Interviewer: The target is trafficking protein particle complex subunit 2-like protein from Mucoromycota, possibly one domain of it: MANINISCIAIIGKQNNPLYIKNFSPSHPDLKYHYIAHTSCDVMEERASMKAQDMYLGVLFSMEDLSVYGYMTNTKIKFITVLTVPDVIIKDLDMKNIFRRIHSAYVNHASNPFYEIDSQKMIKSKKFEQEIDAIGRGRAHEGGNRNSQIAPAP

The starting design is a 65-residue minibinder: NPEEFFELLIAILKRSSKSPKMREQWLDSIFESMAKKNGAESKKEAAIFEAVKKEVLKQLKKEQQ

In silico complex, binder last:
Amino acid sequence: MANINISCIAIIGKQNNPLYIKNFSPSHPDLKYHYIAHTSCDVMEERASMKAQDMYLGVLFSMEDLSVYGYMTNTKIKFITVLTVPDVIIKDLDMKNIFRRIHSAYVNHASNPFYEIDSQKMIKSKKFEQEIDAIGRGRAHEGGNRNSQIAPAP
Amino acid sequence: NPEEFFELLIAILKRSSKSPKMREQWLDSIFESMAKKNGAESKKEAAIFEAVKKEVLKQLKKEQQ
Repeated sequence: MANINISCIAIIGKQNNPLYIKNFSPSHPDLKYHYIAHTSCDVMEERASMKAQDMYLGVLFSMEDLSVYGYMTNTKIKFITVLTVPDVIIKDLDMKNIFRRIHSAYVNHASNPFYEIDSQKMIKSKKFEQEIDAIGRGRAHEGGNRNSQIAPAP
Repeated sequence: NPEEFFELLIAILKRSSKSPKMREQWLDSIFESMAKKNGAESKKEAAIFEAVKKEVLKQLKKEQQ
């Protein structure tokens, strides 16, 4: 039974500064994922400049057993998700949903008035780290949209 | 392998040629991530990584002239 196996999530600021990088996989060292995130910035900027109708940029490149996906907001914040290549085809919708969860976590963090004081600093919020950890480990976000709790009244 | 580690690190930093501040931010991210994994070693590891960071920046400055 195939799962989306997230190896790394990276969030890069408008100035191409690292905001948050999390390695979920023991199979590759942290330095490798920092290299991947750093090289992805140029690729994302180039792809967005050619044609950018959608924030989702798709697969940026592949290397070894990894596939690198990109997503750039209208404010030039970059999100990078690195997957270990599975046996099954990864659907665009699944990747878009992953990035939308990452984007939501970032927006919730950025809504804090104190964040605007120094937007170049790395993210240290425990709430944000827990949300990224849940996304990377494949856990559902608690307190999200749940239809099963609301039954139609007779 | 320390030699391969330094080569990869230098490659990252050369690609960040836009500003010294940008290079330093990426170095800080890398070493913070590594230090986090060994909490009991963080003080010793931080001192070692600061020395490595200083030497890498010195080598990059020398190459740029």

Where do they meet?

Designer: Two binder helices lie against the target helix carrying D30, L31, H34, Y35 and H38. The second also reaches target loops around P18 and Q120. Every structure and binding effect here is predicted by computation rather than measured.

Interviewer: The first candidate changes K to F at position 18 and M to Q at position 34. What happens?

Designer: The pair is predicted to impair binding. Binder K18, in a loop, has no steady target contact, and M34, in the second helix, only grazes target D30. The candidate cannot be placed reliably, so contacts don't explain the loss. The starting design remains the parent sequence.

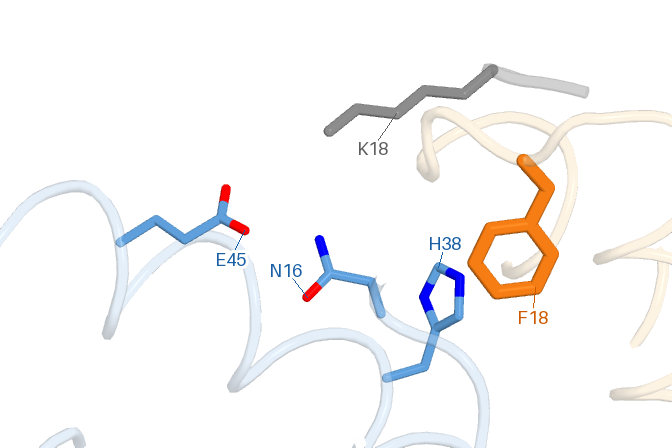
K to F at position 18, overlaid on the parent sequence's pose, with the old side chain gray, the new one orange and target N16, H38 and E45 blue. Only one of the repeated predictions is pictured each time, with dashes for its possible hydrogen bonds; the discussion ignores those that don't recur across predictions.

Interviewer: What about Q to L at position 25 with M to I at position 34?

Designer: This is predicted to improve binding, and both substitutions enter the parent sequence. Binder Q25 only brushes target N17, P18 and Q120, whereas leucine rests against Q120. Position 34 still just grazes target D30, and binder L9 gains contact with target L31. Closer packing may help, but neither substitution can be credited alone.

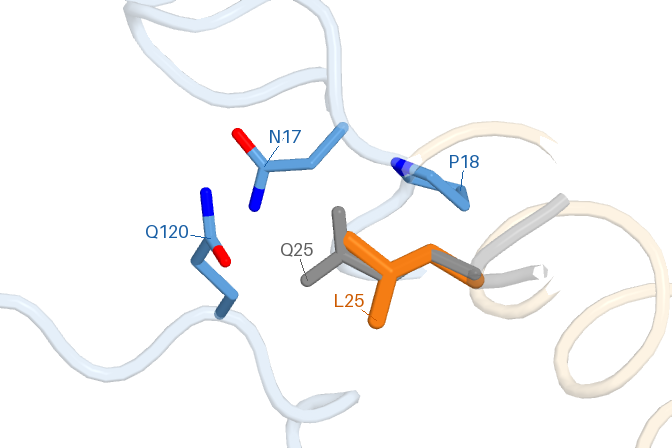
Q to L at position 25, beside target N17, P18 and Q120.

Interviewer: And L to I at position 8 with W to T at position 26?

Designer: Predicted binding is about unchanged, so the parent sequence stays. Binder W26 touches target I12, P18, I21, H34, A37 and H38 and hydrogen-bonds to the N16 backbone; threonine keeps only P18. Isoleucine at position 8 keeps target L31 and Y35 but loses K32. Binder S33 gains a hydrogen bond to target H34, yet the contacts don't really explain why losing so much costs so little.

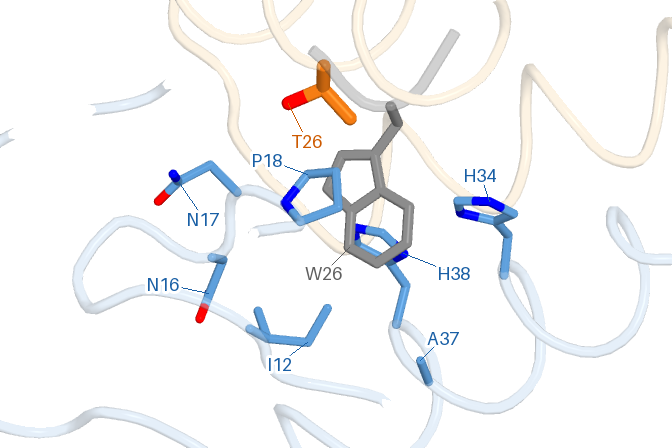
W to T at position 26, with target residues including P18, H34 and H38.

Interviewer: Suppose we change L to Q at both positions 8 and 25?

Designer: That is predicted to impair binding, and neither is kept. In the first helix, binder L8 contacts target L31, K32 and Y35, while glutamine retains only L31. Position 25 trades packing against target Q120 for a hydrogen bond to it. Both become more polar, and this candidate cannot separate their effects.

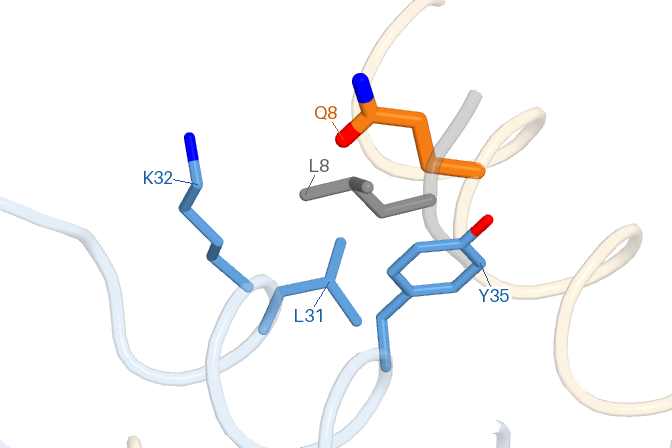
L to Q at position 8, near target L31, K32 and Y35.

Interviewer: What does L to Q at position 8 do alone?

Designer: It too is predicted to impair binding, so leucine stays. Contacts with target K32 and Y35 again disappear, and binder A11 loses Y35, although binder R15 gains a hydrogen bond to it. A polar amide probably suits this largely nonpolar patch less well.

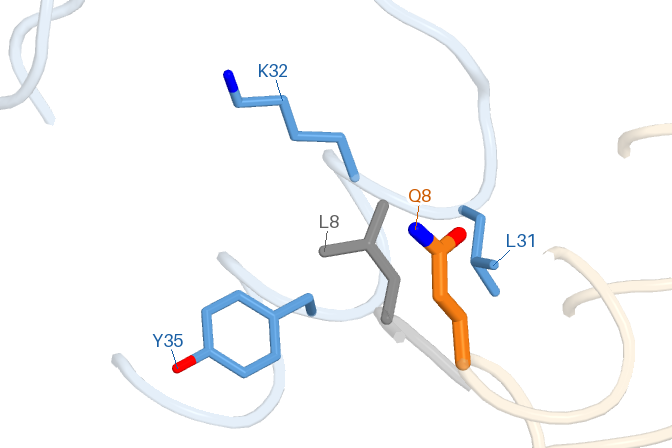
L to Q at position 8, facing target L31, K32 and Y35.

Interviewer: How does I to T at position 30 fare?

Designer: It is predicted to impair binding severely and is dropped. Binder I30, in the second helix, sits against target L31 and H34. With threonine there is no dependable bound arrangement to inspect, but a smaller, more polar side chain plausibly covers that surface poorly.

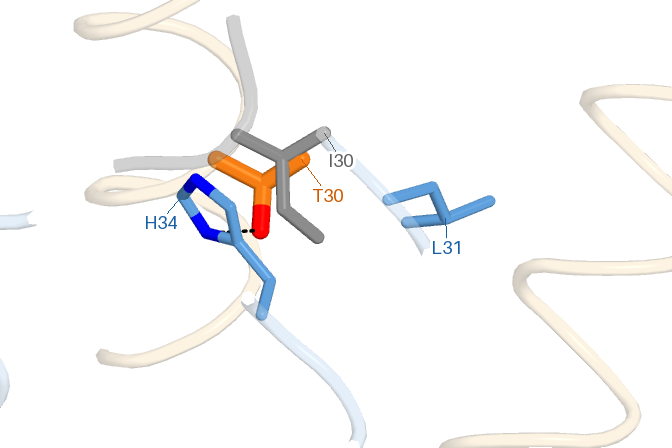
I to T at position 30, beside target L31 and H34.

Interviewer: And F to L at position 5?

Designer: Predicted binding holds roughly level, and the parent sequence keeps F5. This ring, early in the first helix, lies against target L31. Leucine preserves that contact and adds target P29, suggesting that a sizeable nonpolar side chain serves without being aromatic.

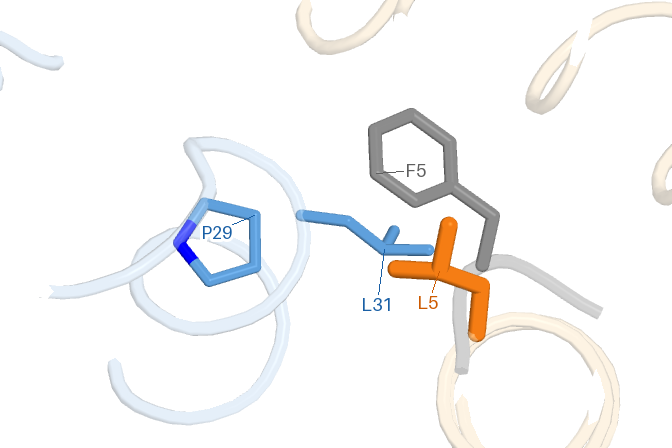
F to L at position 5, near target P29 and L31.

Interviewer: What happens with I to L at position 30?

Designer: Leucine is predicted to impair binding, so isoleucine stays. It keeps target L31 and H34, adding contact with D30 and a backbone hydrogen bond to H34. However, binder L8 loses target K32 and Y35, and binder A11 also loses Y35. The different branching may shift how the neighbouring helix sits, outweighing the local gains.

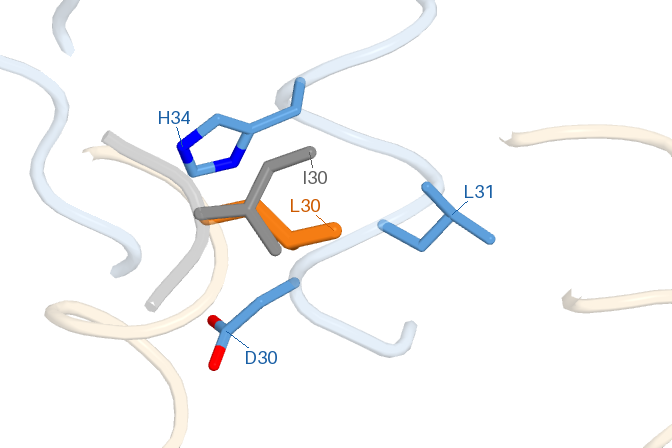
I to L at position 30, with target D30, L31 and H34.

Interviewer: Take L to M at position 25 with S to P at position 29.

Designer: Together they are predicted to impair binding greatly, and both are discarded. Binder L25 contacts target Q120, while S29 sits against target P18 and M122 and hydrogen-bonds to H34. The candidate has no trustworthy placement. Proline removes the hydroxyl and can distort a helix, making it a suspect, though its effect isn't isolated.

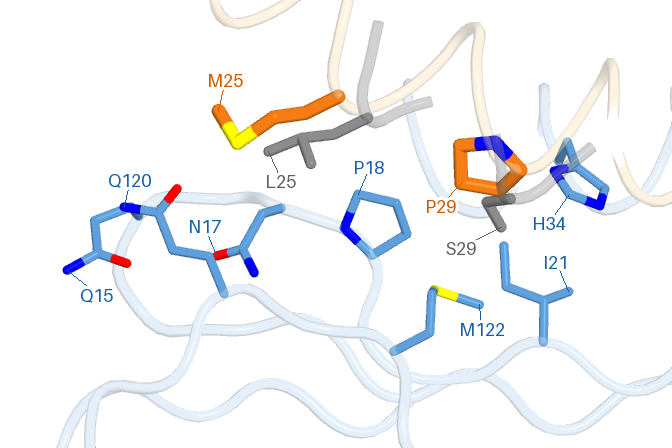
S to P at position 29 and L to M at position 25, with target residues including P18, H34 and Q120.

Interviewer: What about K to T at position 21 with W to N at position 26?

Designer: This pair is predicted to impair binding and is not kept. Position 21 loses its faint contact with target Q120. Asparagine at position 26 reaches only target N17 and P18, giving up tryptophan's broad coverage, and binder S16 loses its hydrogen bond to target H38. Lost bulk alone is an incomplete explanation, since the candidate with threonine there holds level.

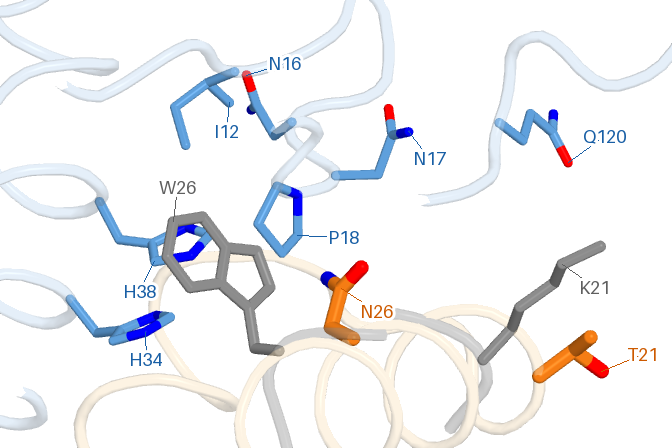
W to N at position 26 and K to T at position 21, with target residues including N17, P18 and Q120.

Interviewer: And E to F at position 4 with I to V at position 12?

Designer: They are predicted to impair binding, so the parent sequence stands. Binder E4 skims target P29 and K32, while phenylalanine finds no steady partner. Binder I12 touches target H34, Y35 and H38, and the shorter valine loses H34. The salt bridge from binder R15 to target D42 also goes. Reduced reach may matter, but either substitution could contribute.

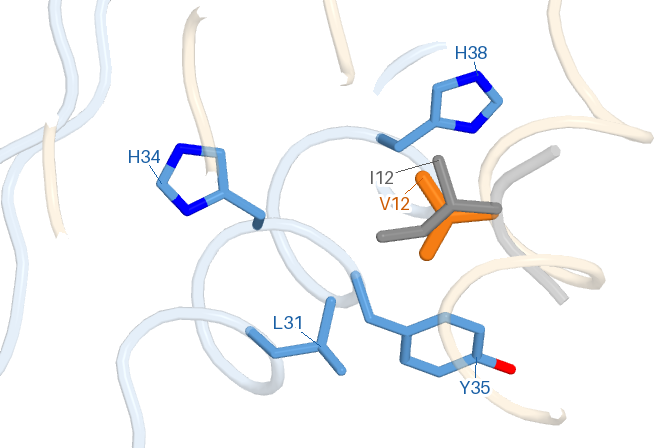
I to V at position 12, facing target L31, H34, Y35 and H38.

Interviewer: What does I to F at position 12 do?

Designer: It is predicted to improve binding and joins the parent sequence. Phenylalanine keeps target H34, Y35 and H38 and extends to L31. Binder S16 gains packing against target H38, and binder I34 against target D30, although binder L8 loses its target contacts. A broad ring seems to suit this ring-rich helix face.

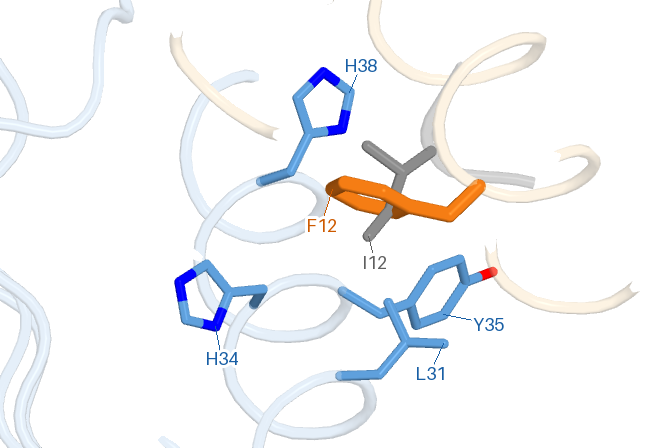
I to F at position 12, facing target L31, H34, Y35 and H38.

Interviewer: How about S to N at position 16 with K to R at position 37?

Designer: The combination is predicted to impair binding and is set aside. Asparagine still touches target H38 but loses the backbone hydrogen bond present with serine. Arginine turns lysine's glancing contact with target D30 into a salt bridge. A new salt bridge is thus no guarantee, and the contacts don't settle which substitution is responsible.

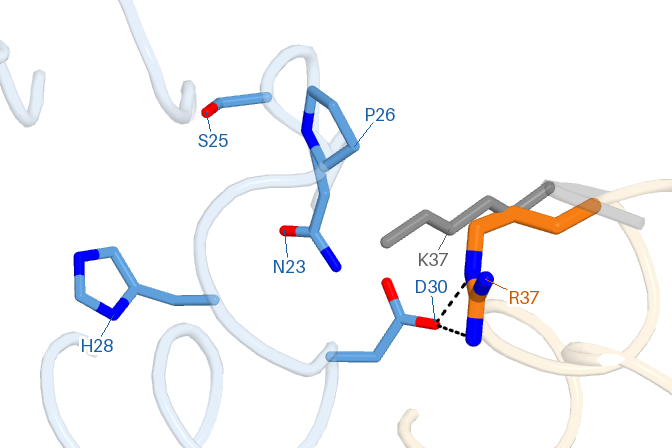
K to R at position 37, near target N23, S25, P26, H28 and D30.

Interviewer: And F to A at position 5?

Designer: Alanine is predicted to impair binding, so F5 remains. Its methyl group hardly reaches target L31, which the ring covers. Binder F12 also loses L31, and binder S16 loses contacts with target H38. Given that leucine is tolerated, nonpolar bulk here probably helps seat the first helix.

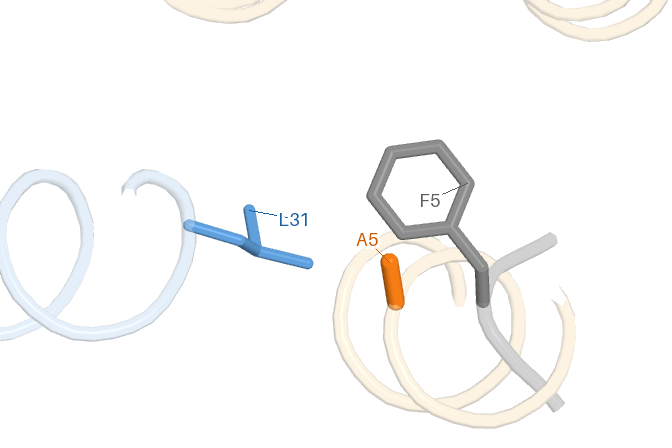
F to A at position 5, beside target L31.

Interviewer: What follows from K to R at position 36 with K to S at position 37?

Designer: These are predicted to improve binding, and both carry forward. Position 36 gives up a salt bridge with target E129 to lie against Y20 and hydrogen-bond to the I21 backbone, despite the nearby positive charge of target K22. Serine hydrogen-bonds to target D30, which lysine only brushes. These polar contacts may anchor the second helix better, though their separate contributions are unknown.

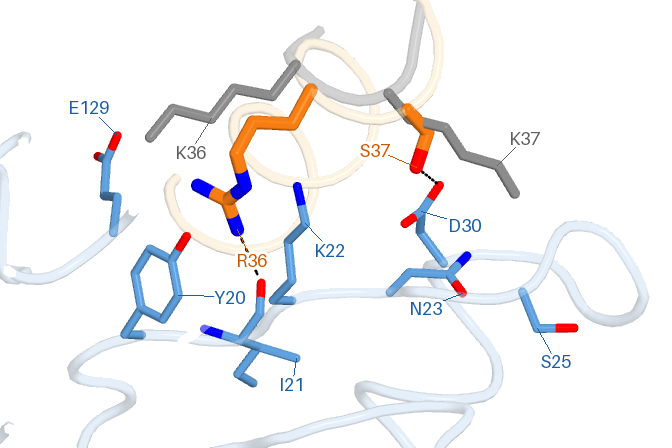
K to R at position 36 and K to S at position 37, with target residues including Y20, I21, K22, D30 and E129.

Interviewer: Consider M to N at position 22 with S to I at position 29.

Designer: That is predicted to impair binding sharply, and neither is retained. Binder M22 touches target N17, while S29 lies against target P18 and hydrogen-bonds to H34. The candidate's placement is too uncertain to give contacts. Isoleucine lacks a hydroxyl and may crowd this spot, but position 22 could share the blame.

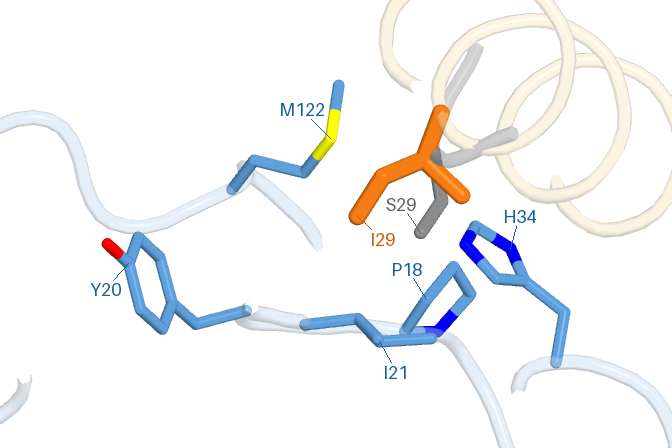
S to I at position 29, among target P18, Y20, I21, H34 and M122.

Interviewer: What about S to V at position 16?

Designer: Valine is predicted to improve binding and becomes part of the parent sequence. It keeps serine's packing against target H38 without the backbone hydrogen bond. Its compact nonpolar surface may fit the histidine ring better. Losing that bond is therefore unlikely, by itself, to explain the asparagine candidate.

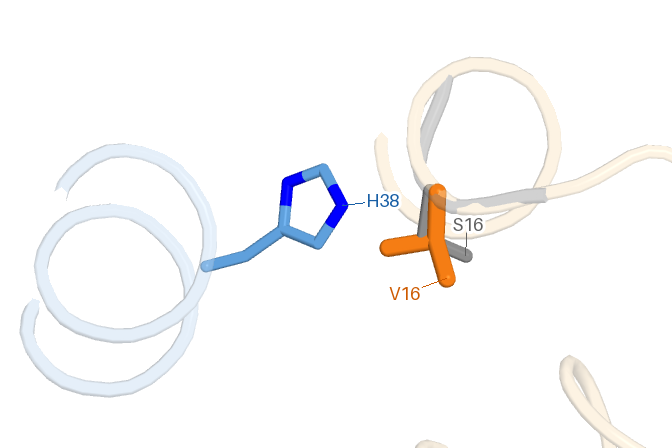
S to V at position 16, beside target H38.

Interviewer: And S to P at position 33?

Designer: This is predicted to impair binding by a wide margin, so serine stays. Binder S33 touches and hydrogen-bonds to target D30, which proline scarcely reaches. Binder E32 loses its salt bridge with target K124, and binder R36 leaves target Y20 for E129. Proline probably disturbs the helix as well as removing the hydroxyl.

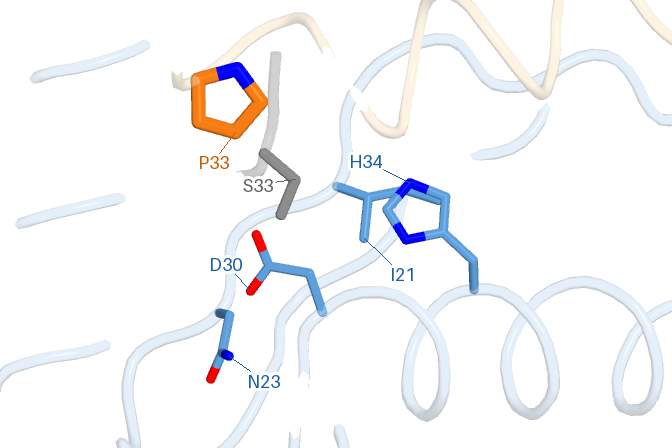
S to P at position 33, near target I21, N23, D30 and H34.

Interviewer: How does M to F at position 22 fare?

Designer: It makes little difference to predicted binding, and methionine stays. Binder M22 lies against target N16 and N17, while phenylalanine touches Q15 and N17. This loop appears to accept either large nonpolar side chain.

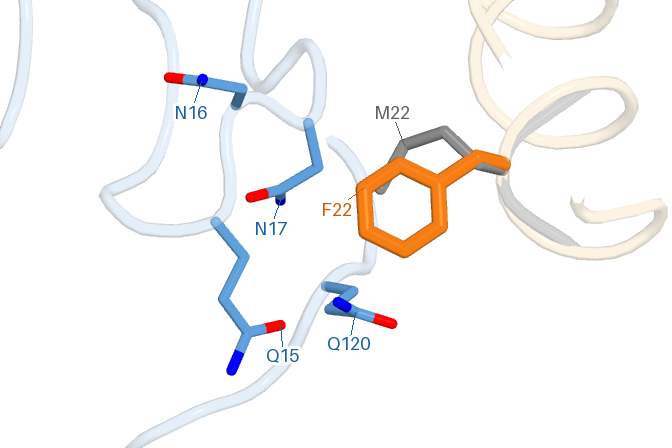
M to F at position 22, with target Q15, N16, N17 and Q120.

Interviewer: Which design comes out best overall?

Designer: The one carrying F12, V16, L25, I34, R36 and S37, which together are predicted to improve binding greatly over the start: NPEEFFELLIAFLKRVSKSPKMRELWLDSIFESIARSNGAESKKEAAIFEAVKKEVLKQLKKEQQ

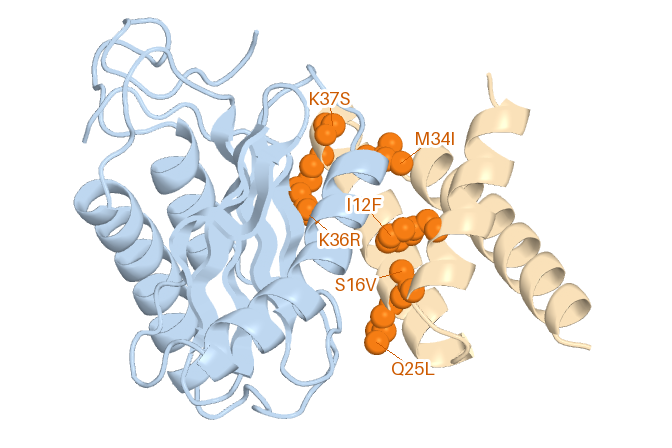
The final complex, with the target pale blue, the binder pale orange and side chains that differ from the start as orange spheres.

Interviewer: So what does this target want from a binder?

Designer: The predictions favor nonpolar coverage of target L31, H34, Y35 and H38. On the binder, that means phenylalanine at position 12, valine at 16, isoleucine at 30, and phenylalanine or leucine at 5. Binder M22, L25 and W26 meet the adjoining loops, although W26 is not shown to be indispensable despite its many contacts.

Along the second helix, they favor small hydrogen-bonding residues: binder S29 toward target H34, and S33 and S37 toward target D30. Binder E32 pairs with target K124, and R36 reaches target Y20 and I21. Support for S29, R36 and S37 comes only from paired substitutions, and for E32 only from its contacts.

The predictions argue against proline in that helix, threonine or leucine at position 30, alanine at 5, glutamine at 8 while it faces the target, and probably bulk at 29.